Changing a nanobody against an Azospirillum DUF3168 protein

The target was a DUF3168 domain-containing protein from Azospirillum, possibly just one domain of it. The site spanned two helical stretches and the loops that follow them. All structures and binding outcomes here came from a model, and none was measured.

Target sequence: MSTAADTLQAALYARLTAALAPVPVFDGAPAGQSYPYATIGDVSASAGPLVDVETEEHLVTVHVWSDQGGYTETNTLLASIKTALHDRPLTVAGFEPVRPVYRSSTAFTQPDGVIRHGVIQFRALIVRP

Starting nanobody: QVQLVESGGGLVQAGDSLRLACAASGINSIILNMGWFRQAPGKEREYIARIFLVLGLTYYADSVKGRYTISRDNAKNTAYLQMNSLKPEDTANYYCAAYALSDSPDEDNDKMYWGQGTQVTVSS

Modelled complex:
Amino acid sequence: MSTAADTLQAALYARLTAALAPVPVFDGAPAGQSYPYATIGDVSASAGPLVDVETEEHLVTVHVWSDQGGYTETNTLLASIKTALHDRPLTVAGFEPVRPVYRSSTAFTQPDGVIRHGVIQFRALIVRP
Amino acid sequence: QVQLVESGGGLVQAGDSLRLACAASGINSIILNMGWFRQAPGKEREYIARIFLVLGLTYYADSVKGRYTISRDNAKNTAYLQMNSLKPEDTANYYCAAYALSDSPDEDNDKMYWGQGTQVTVSS
């Protein structure tokens, strides 16, 4: 059985790959990957708020990358990620279903003036059965 | 659940145009994007076009770029594929696909729905 973080990341990958196709999703983009694409960043964990239940709070970060002028592609991908994840049940093997809750997002242009970078974050509470 | 019904296929001559329609029905599901795939005999299913409904962002496979246009009518839950300058190589069964979410507390919402397909045949 993988750790909670590993299984959550696998579930996020499956959900987002289907939701964003044909835009690929990675947990680490290959060198030279063409735009656009999304990456699932590190999933950090801390003790959950419930003292008498084994829980973990995970901060989930997803990045989108675009070389399209303007922000339409970046914003569309961020909105699609939000709709696919926010407050929706996600099957995480070995755990109770997880409902990620939207926390924040931002989009900006990288220092090169060309690449648009979007970042979206969710809070996920994992409860061991 | 979402049901997808394609229409508009048929037999045409090279250089002709066709317009396919995909009507989505079934209820209470949020459709994030719709698209088209095709499969010629003996080949793998090929991605053609996709539209993200929130801002109308479109994507096309290189093989059809410039000749095909995908569009939508959100009020009718319908996607259209305008196919121009058809070639014999475009002969295939064309499938509509939709990514839709349902708000079921016991189910993963990762759902891709497929139509049964509509045949397009382009003769020389």
């Amino acid at each position: 059985m993988s750790t909670a973080a590993d299984t959550l990341q696998a579930a996020l990958y499956a959900r987002l790959t289907a939701a964003l196709a044909p835009v690929p999703v990675f947990d680490g983009a290959p060198a030279g990957q063409s735009y656009p694409y999304a990456t699932i960043g590190d999933v950090s964990a801390s003790a959950g708020p419930l003292v008498d239940v084994e829980t973990e709070e995970h901060l989930v970060t997803v990045h989108v990358w675009s070389d399209q002028g303007g922000y339409t592609e970046t914003n569309t991908l961020l909105a699609s990620i939000k709709t696919a994840l926010h407050d929706r049940p996600l099957t995480v093997a070995g755990f109770e279903p997880v409902r990620p809750v939207y926390r924040s997002s931002t989009a900006f242009t990288q220092p090169d003036g060309v690449i648009r970078h979007g970042v979206i974050q969710f809070r996920a509470l994992i409860v061991r059965p | 659940q979402v049901q997808l019904v394609e229409s508009g296929g048929g037999l045409v001559q090279a250089g002709d145009s066709l317009r396919l329609a995909c009507a989505a029905s079934g209820i209470n599901s949020i459709i994030l994007n719709m698209g088209w795939f095709r499969q010629a005999p003996g080949k793998e299913r090929e991605y053609i076009a996709r539209i993200f409904l929130v801002l109308g962002l479109t994507y096309y496979a290189d093989s059809v770029k410039g000749r095909y246009t995908i569009s939508r009518d959100n009020a009718k839950n319908t996607a259209y594929l305008q196919m121009n300058s058809l070639k014999p190589e475009d002969t295939a069964n064309y499938y509509c696909a939709a990514y839709a979410l349902s708000d079921s507390p016991d189910e993963d919402n990762d759902k891709m729905y497929w139509g049964q397909g509509t045949q397009v045949t382009v003769s020389s």

Numbering is sequential along each chain, not by an antibody scheme. At the start, the nanobody's CDR2 covered the target's Leu20 to Val23 and Glu73 to Ser80, CDR1 touched Ala19, Thr83 and Ala84, and CDR3 reached Arg15 and Arg88. Each step changed the incumbent, meaning the best nanobody so far.

1. I30L/R50S/Y99W gave lower predicted affinity, so the starting design stayed. In CDR2, Arg50 had hydrogen-bonded to the backbone of target Ala21 and packed against Pro22, whereas the short serine only grazed them. Trp99 in CDR3 kept target Ala18 but lost Ala19, and Leu30 in CDR1 made no lasting contact. Binder Asn33 picked up a bond to Ala21, apparently too little to compensate.

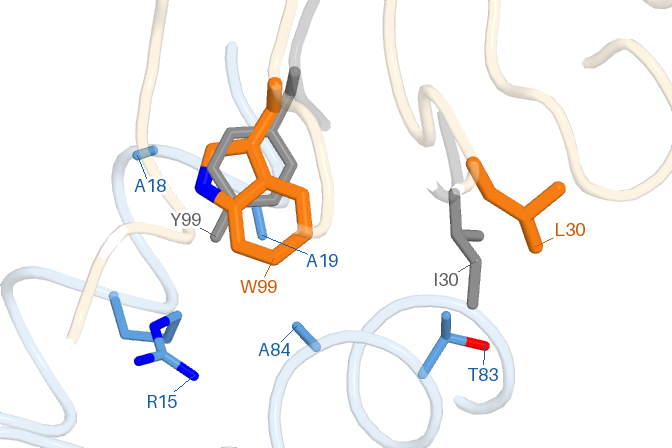
Y99W and I30L near target Arg15, Ala18, Ala19 and Thr83, with old side chains gray, new ones orange and target residues blue. Only one of the repeated predictions is pictured each time, with dashes for its possible hydrogen bonds; the description keeps to bonds found in a majority of the models.

2. L101I/D108P/N109D, all in CDR3, left predicted binding about the same, and the incumbent remained. Pro108 gave up the aspartate's salt bridge to target Arg15 and hydrogen bond to Thr91, but Asp109 took over both partners, which may explain the tie. Ile101 kept target Arg88 and traded Thr83 for Arg15 and Ala84.

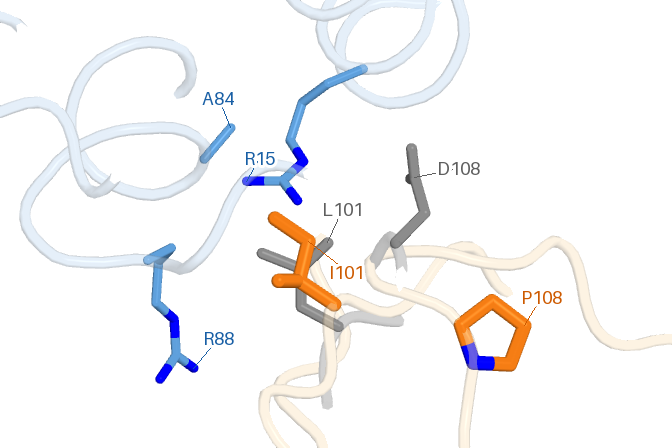
D108P and L101I near target Arg15, Ala84 and Arg88, with the old binder overlaid on the new pose.

3. L55F/L57P/S104T was far less likely to bind, by the model, and was dropped without yielding a reliable pose. The two CDR2 leucines had flanked target Thr76, with Leu55 also touching Asn75 and Leu57 touching Glu73. A bulky ring or a backbone-restricting proline could have disturbed that fit. Ser104 had made no stable contact.

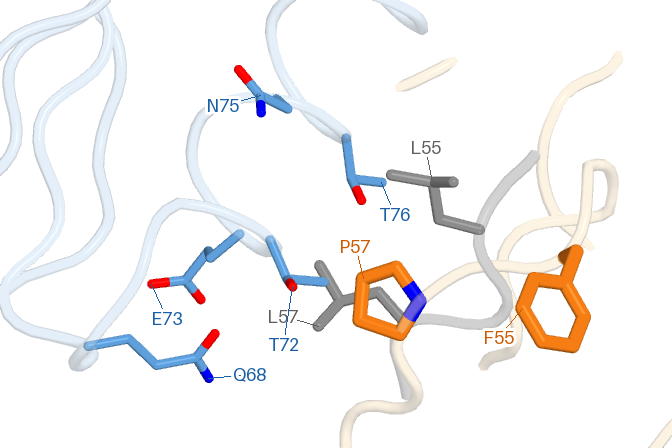
L55F and L57P near target Glu73, Asn75 and Thr76, with the variant overlaid on the earlier pose.

4. For F52H/L55F/N109S, predicted binding was much weaker, and the model could not place the nanobody with confidence. Phe52 in CDR2 had lain against target Leu20, Thr76 and Ser80, where a more polar histidine may fit poorly. Phe55 was again a suspect, while Asn109 had been off the interface. Nothing was kept.

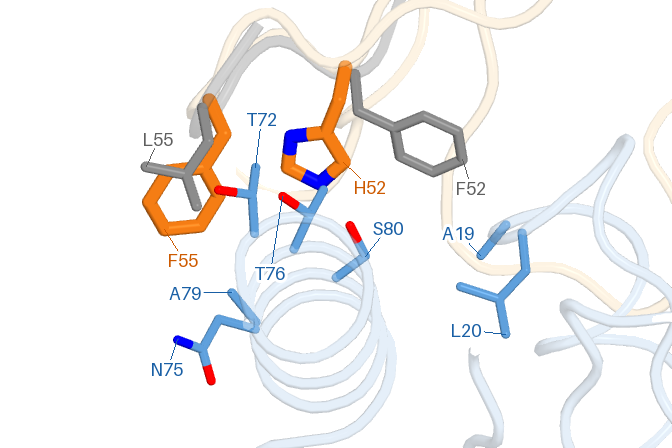
F52H and L55F near target Leu20, Asn75, Thr76 and Ser80, with the variant overlaid on the earlier pose.

5. L55Q/Y59N/D110F was computed to be highly unfavorable and was discarded. With no dependable pose, only the old contacts offered clues. Tyr59 in CDR2 had covered target Pro22 and Val23 while hydrogen-bonding to Glu73, a span asparagine could hardly match. The other changes made position 55 polar and removed a negative charge beside target Arg15.

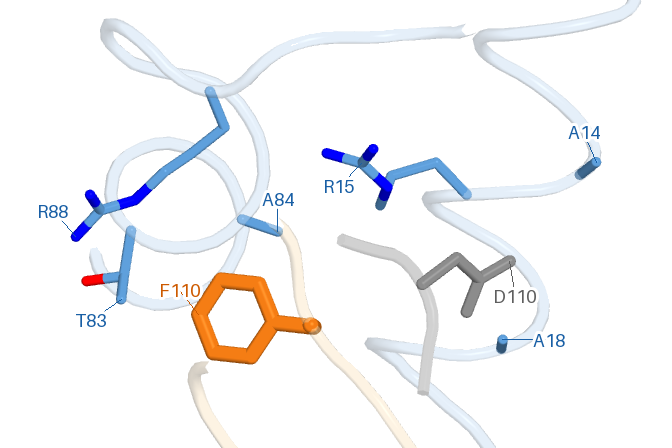
D110F near target Ala14, Arg15 and Ala18.

6. L57F/Y59H was predicted to diminish binding sharply, leaving the incumbent in place. No trustworthy complex emerged. Both CDR2 positions had touched target Glu73, so extra bulk at 57, loss of the tyrosine hydroxyl at 59, or the combination could have been responsible.

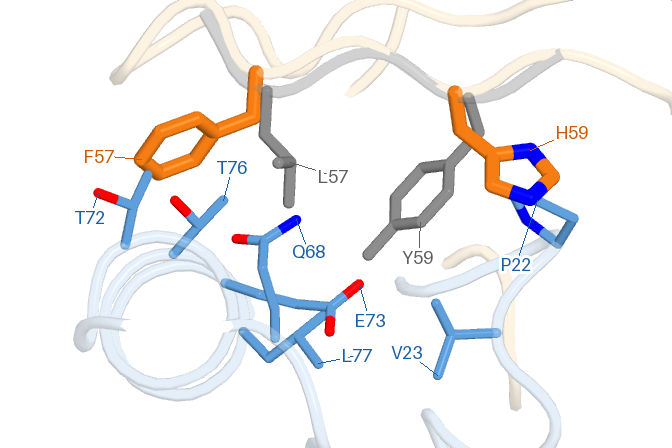
L57F and Y59H near target Pro22, Val23, Glu73 and Thr76, with the variant overlaid on the earlier pose.

7. With F52L/D110E, predicted affinity was far lower and the pose uncertain, so neither change survived. Both look conservative, but leucine lacks the flat ring that had rested on target Leu20, and glutamate holds its charge farther out than the aspartate beside target Arg15. Shape may have mattered at either position.

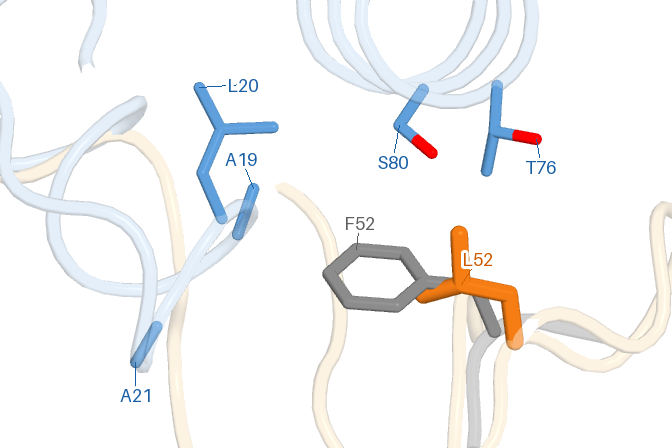
F52L near target Leu20, Thr76 and Ser80, with the variant overlaid on the earlier pose.

8. R50K/L55Y/L101H made the nanobody much less likely to bind, by the model, and was rejected with its placement unresolved. Lysine kept the charge at 50 but lacked the branched group arginine had offered target Ala21. Tyr55 added bulk near target Thr76, and His101 replaced a nonpolar contact with target Thr83 and Arg88.

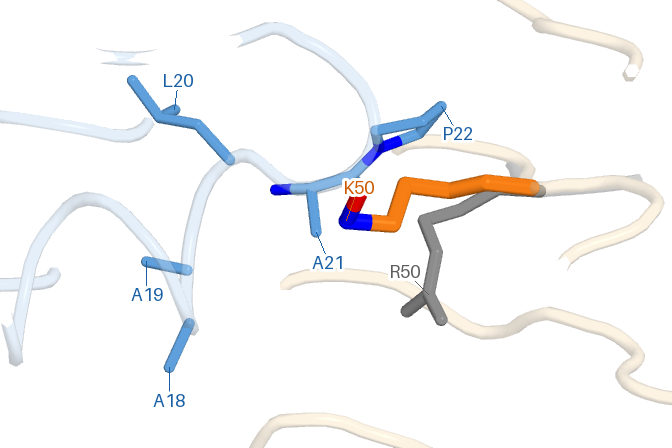
R50K near target Leu20, Ala21 and Pro22.

9. L101P/E107R gave stronger predicted binding and became the incumbent. Pro101 stayed against target Arg88 and moved from Thr83 to Ala84, while Arg107 had no persistent partner. Nearby, binder Ser102 lost its backbone bond to Arg88, but Asp103 formed a salt bridge with that arginine and Pro105 met target Pro89. The gain may have come from CDR3 settling differently.

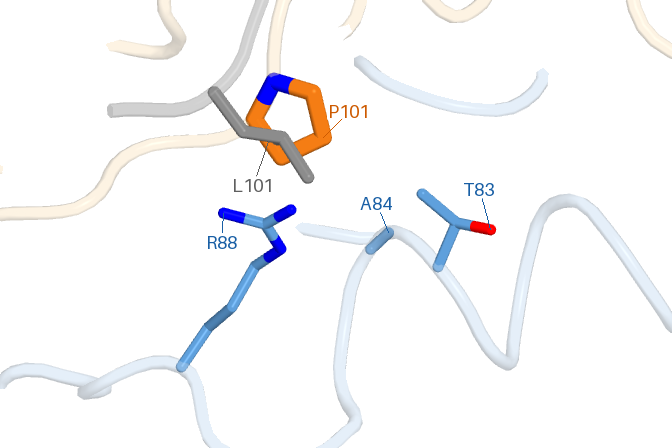
L101P near target Thr83, Ala84 and Arg88.

10. L55G/P101I/D108A was predicted to boost binding greatly, and all three changes were carried forward. Ile101 added target Arg15 to its contacts with Ala84 and Arg88, suiting the hydrocarbon stems of the arginines. Asp108 had by then only brushed target Thr91, whereas alanine packed against nonpolar Leu90. Gly55 nearly let go of target Thr76, and neighboring Val54 reached target Ala79. Extra room or flexibility in CDR2 would fit the earlier losses with Phe, Gln and Tyr at 55, though no change was tested alone.

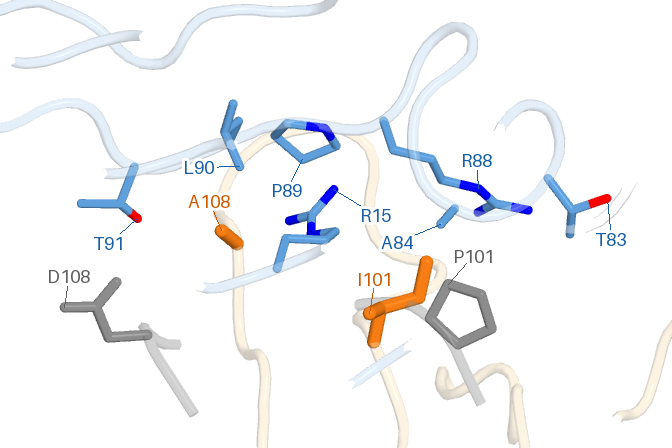
P101I and D108A near target Arg15, Ala84, Arg88 and Leu90.

11. Predicted affinity was much lower for I30E/Y99S/D110L, which was set aside. Glu30 gained a salt bridge to target Arg88, but Leu110 gave one up with Arg15, although it packed there and on Ala18 and Ala19. Ser99 scarcely reached the alanines that the tyrosine had covered. The new contacts probably could not replace the ring and the original charge pair.

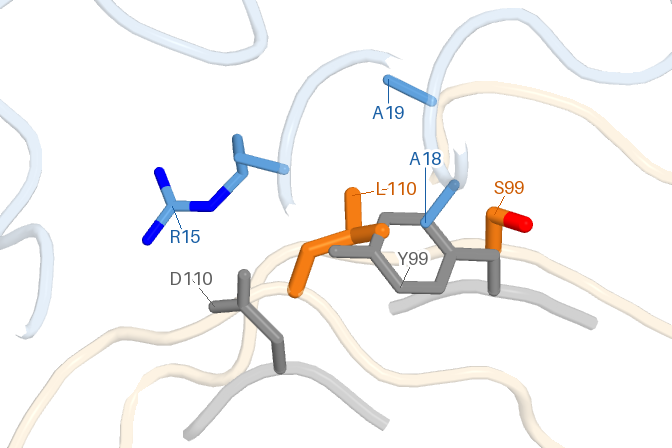
D110L and Y99S near target Arg15, Ala18 and Ala19.

12. R50A/I101E/D106I was computed to be strongly unfavorable, and the incumbent held. Glu101 formed a salt bridge with target Arg88 but lost the isoleucine's packing on Arg15 and Ala84, suggesting that nonpolar coverage mattered more here. Ala50 kept target Pro22 but not Ala21, and Ile106 lost the aspartate's faint contacts.

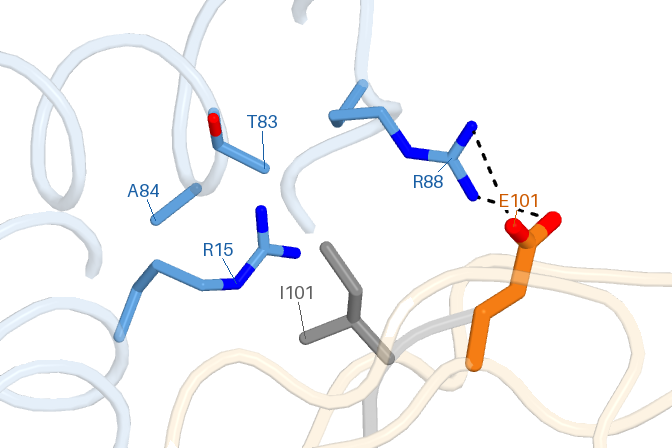
I101E near target Arg15, Ala84 and Arg88.

13. I30P/Y59W/A108I led to far weaker predicted binding, with no credible pose, and was abandoned. Proline may have bent CDR1 where Ile30 had touched target Arg88. Tryptophan removed the hydroxyl available to target Glu73, and isoleucine may have crowded the spot where alanine met target Leu90.

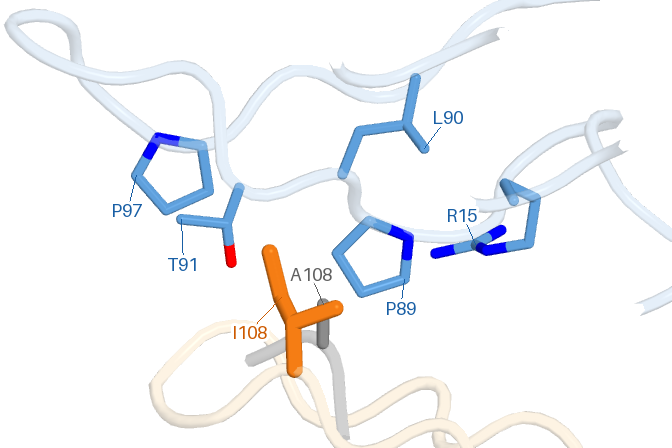
A108I near target Pro89, Leu90 and Thr91.

14. L53V/P105R/D106S had higher predicted affinity and took over as the incumbent. Arg105 kept the backbone hydrogen bond from that position to target Arg99 and added a salt bridge to target Asp87. That pairing plausibly outweighed having its positive charge near Arg99. Ser106 only skimmed target Pro89 and Pro97, and position 53 stayed off the interface.

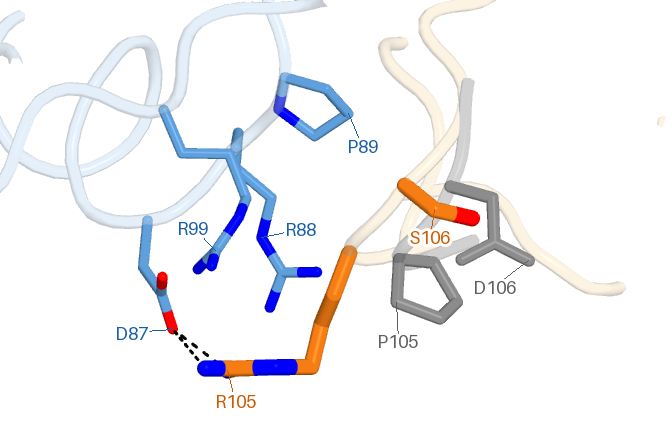
P105R and D106S near target Asp87, Pro89 and Arg99.

15. F52Y/Y59H was computed to be roughly neutral and was not adopted. Tyr52 preserved the ring's packing on target Leu20, Leu77 and Ser80 and added a hydrogen bond to the Leu20 backbone. His59 kept target Pro22 but lost Val23, Pro36 and the bond to Glu73. Gain and loss may have canceled, and His59 alone seems an unlikely explanation for step 6.

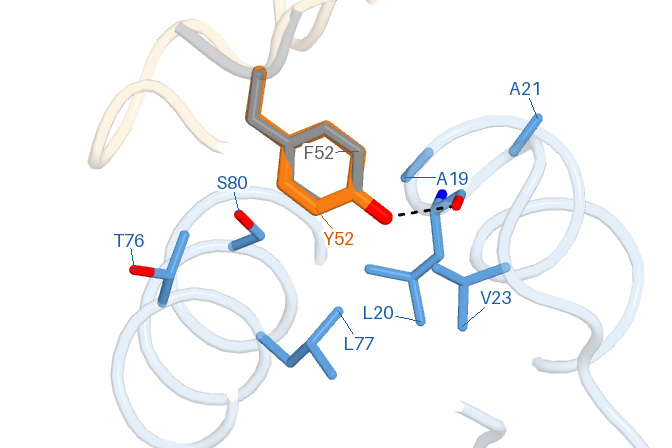
F52Y near target Leu20, Leu77 and Ser80.

16. Y99F/I101D/S102T was predicted to diminish binding severely, gave no convincing pose, and was not kept. Asp101 put a charge where isoleucine had packed on target Arg15, Ala84 and Arg88, echoing step 12. It seems the likeliest cause, since Phe99 retained a ring and Ser102 had hardly touched the target.

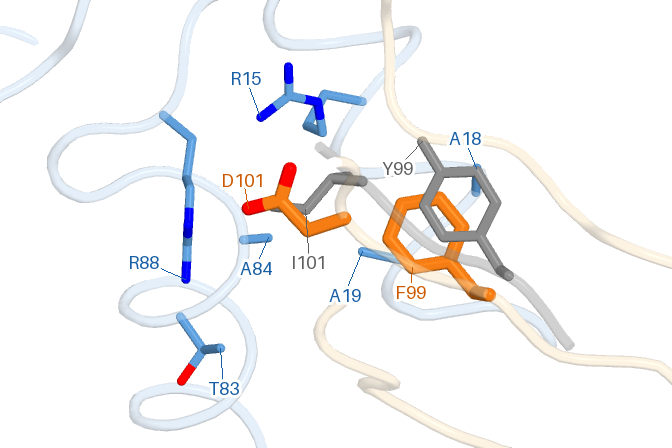
I101D and Y99F near target Arg15, Ala18, Ala19 and Arg88.

The best design came from step 14 and carried L53V/L55G/L101I/P105R/D106S/E107R/D108A. Its interface was confidently modelled, and its predicted binding was far stronger than at the start.

Final nanobody: QVQLVESGGGLVQAGDSLRLACAASGINSIILNMGWFRQAPGKEREYIARIFVVGGLTYYADSVKGRYTISRDNAKNTAYLQMNSLKPEDTANYYCAAYAISDSRSRANDKMYWGQGTQVTVSS

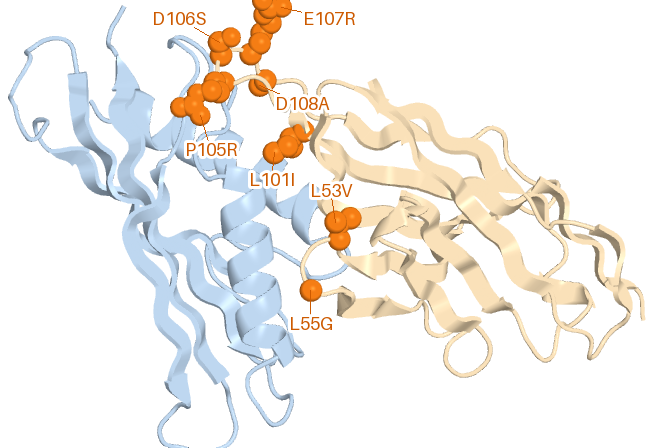
The final complex, with the target pale blue, the binder pale orange and side chains that differ from the start as orange spheres.

Every step combined changes, so preferences at single positions remain inferences. In CDR2, the predictions favor Phe or Tyr at 52 against target Leu20, Leu77 and Ser80, Arg50 over target Ala21 and Pro22, and Tyr59 spanning target Pro22 to Glu73. They also favor keeping Leu57 on target Thr76, with glycine at 55. In CDR1, Ile30 on target Arg88 and Asn33 on the backbone of target Ala18 and Ala19 supported the interface.

In CDR3, the predictions favor Tyr99 over those alanines, nonpolar Ile101 between target Arg15 and Arg88, and a small Ala108 against target Leu90. The preferred charge pairs were binder Asp110 with target Arg15 and binder Arg105 with target Asp87. They argue against large side chains at 55, short ones at 50 or 99, a non-aromatic or histidine replacement at 52, acids at 101, and replacing Asp110.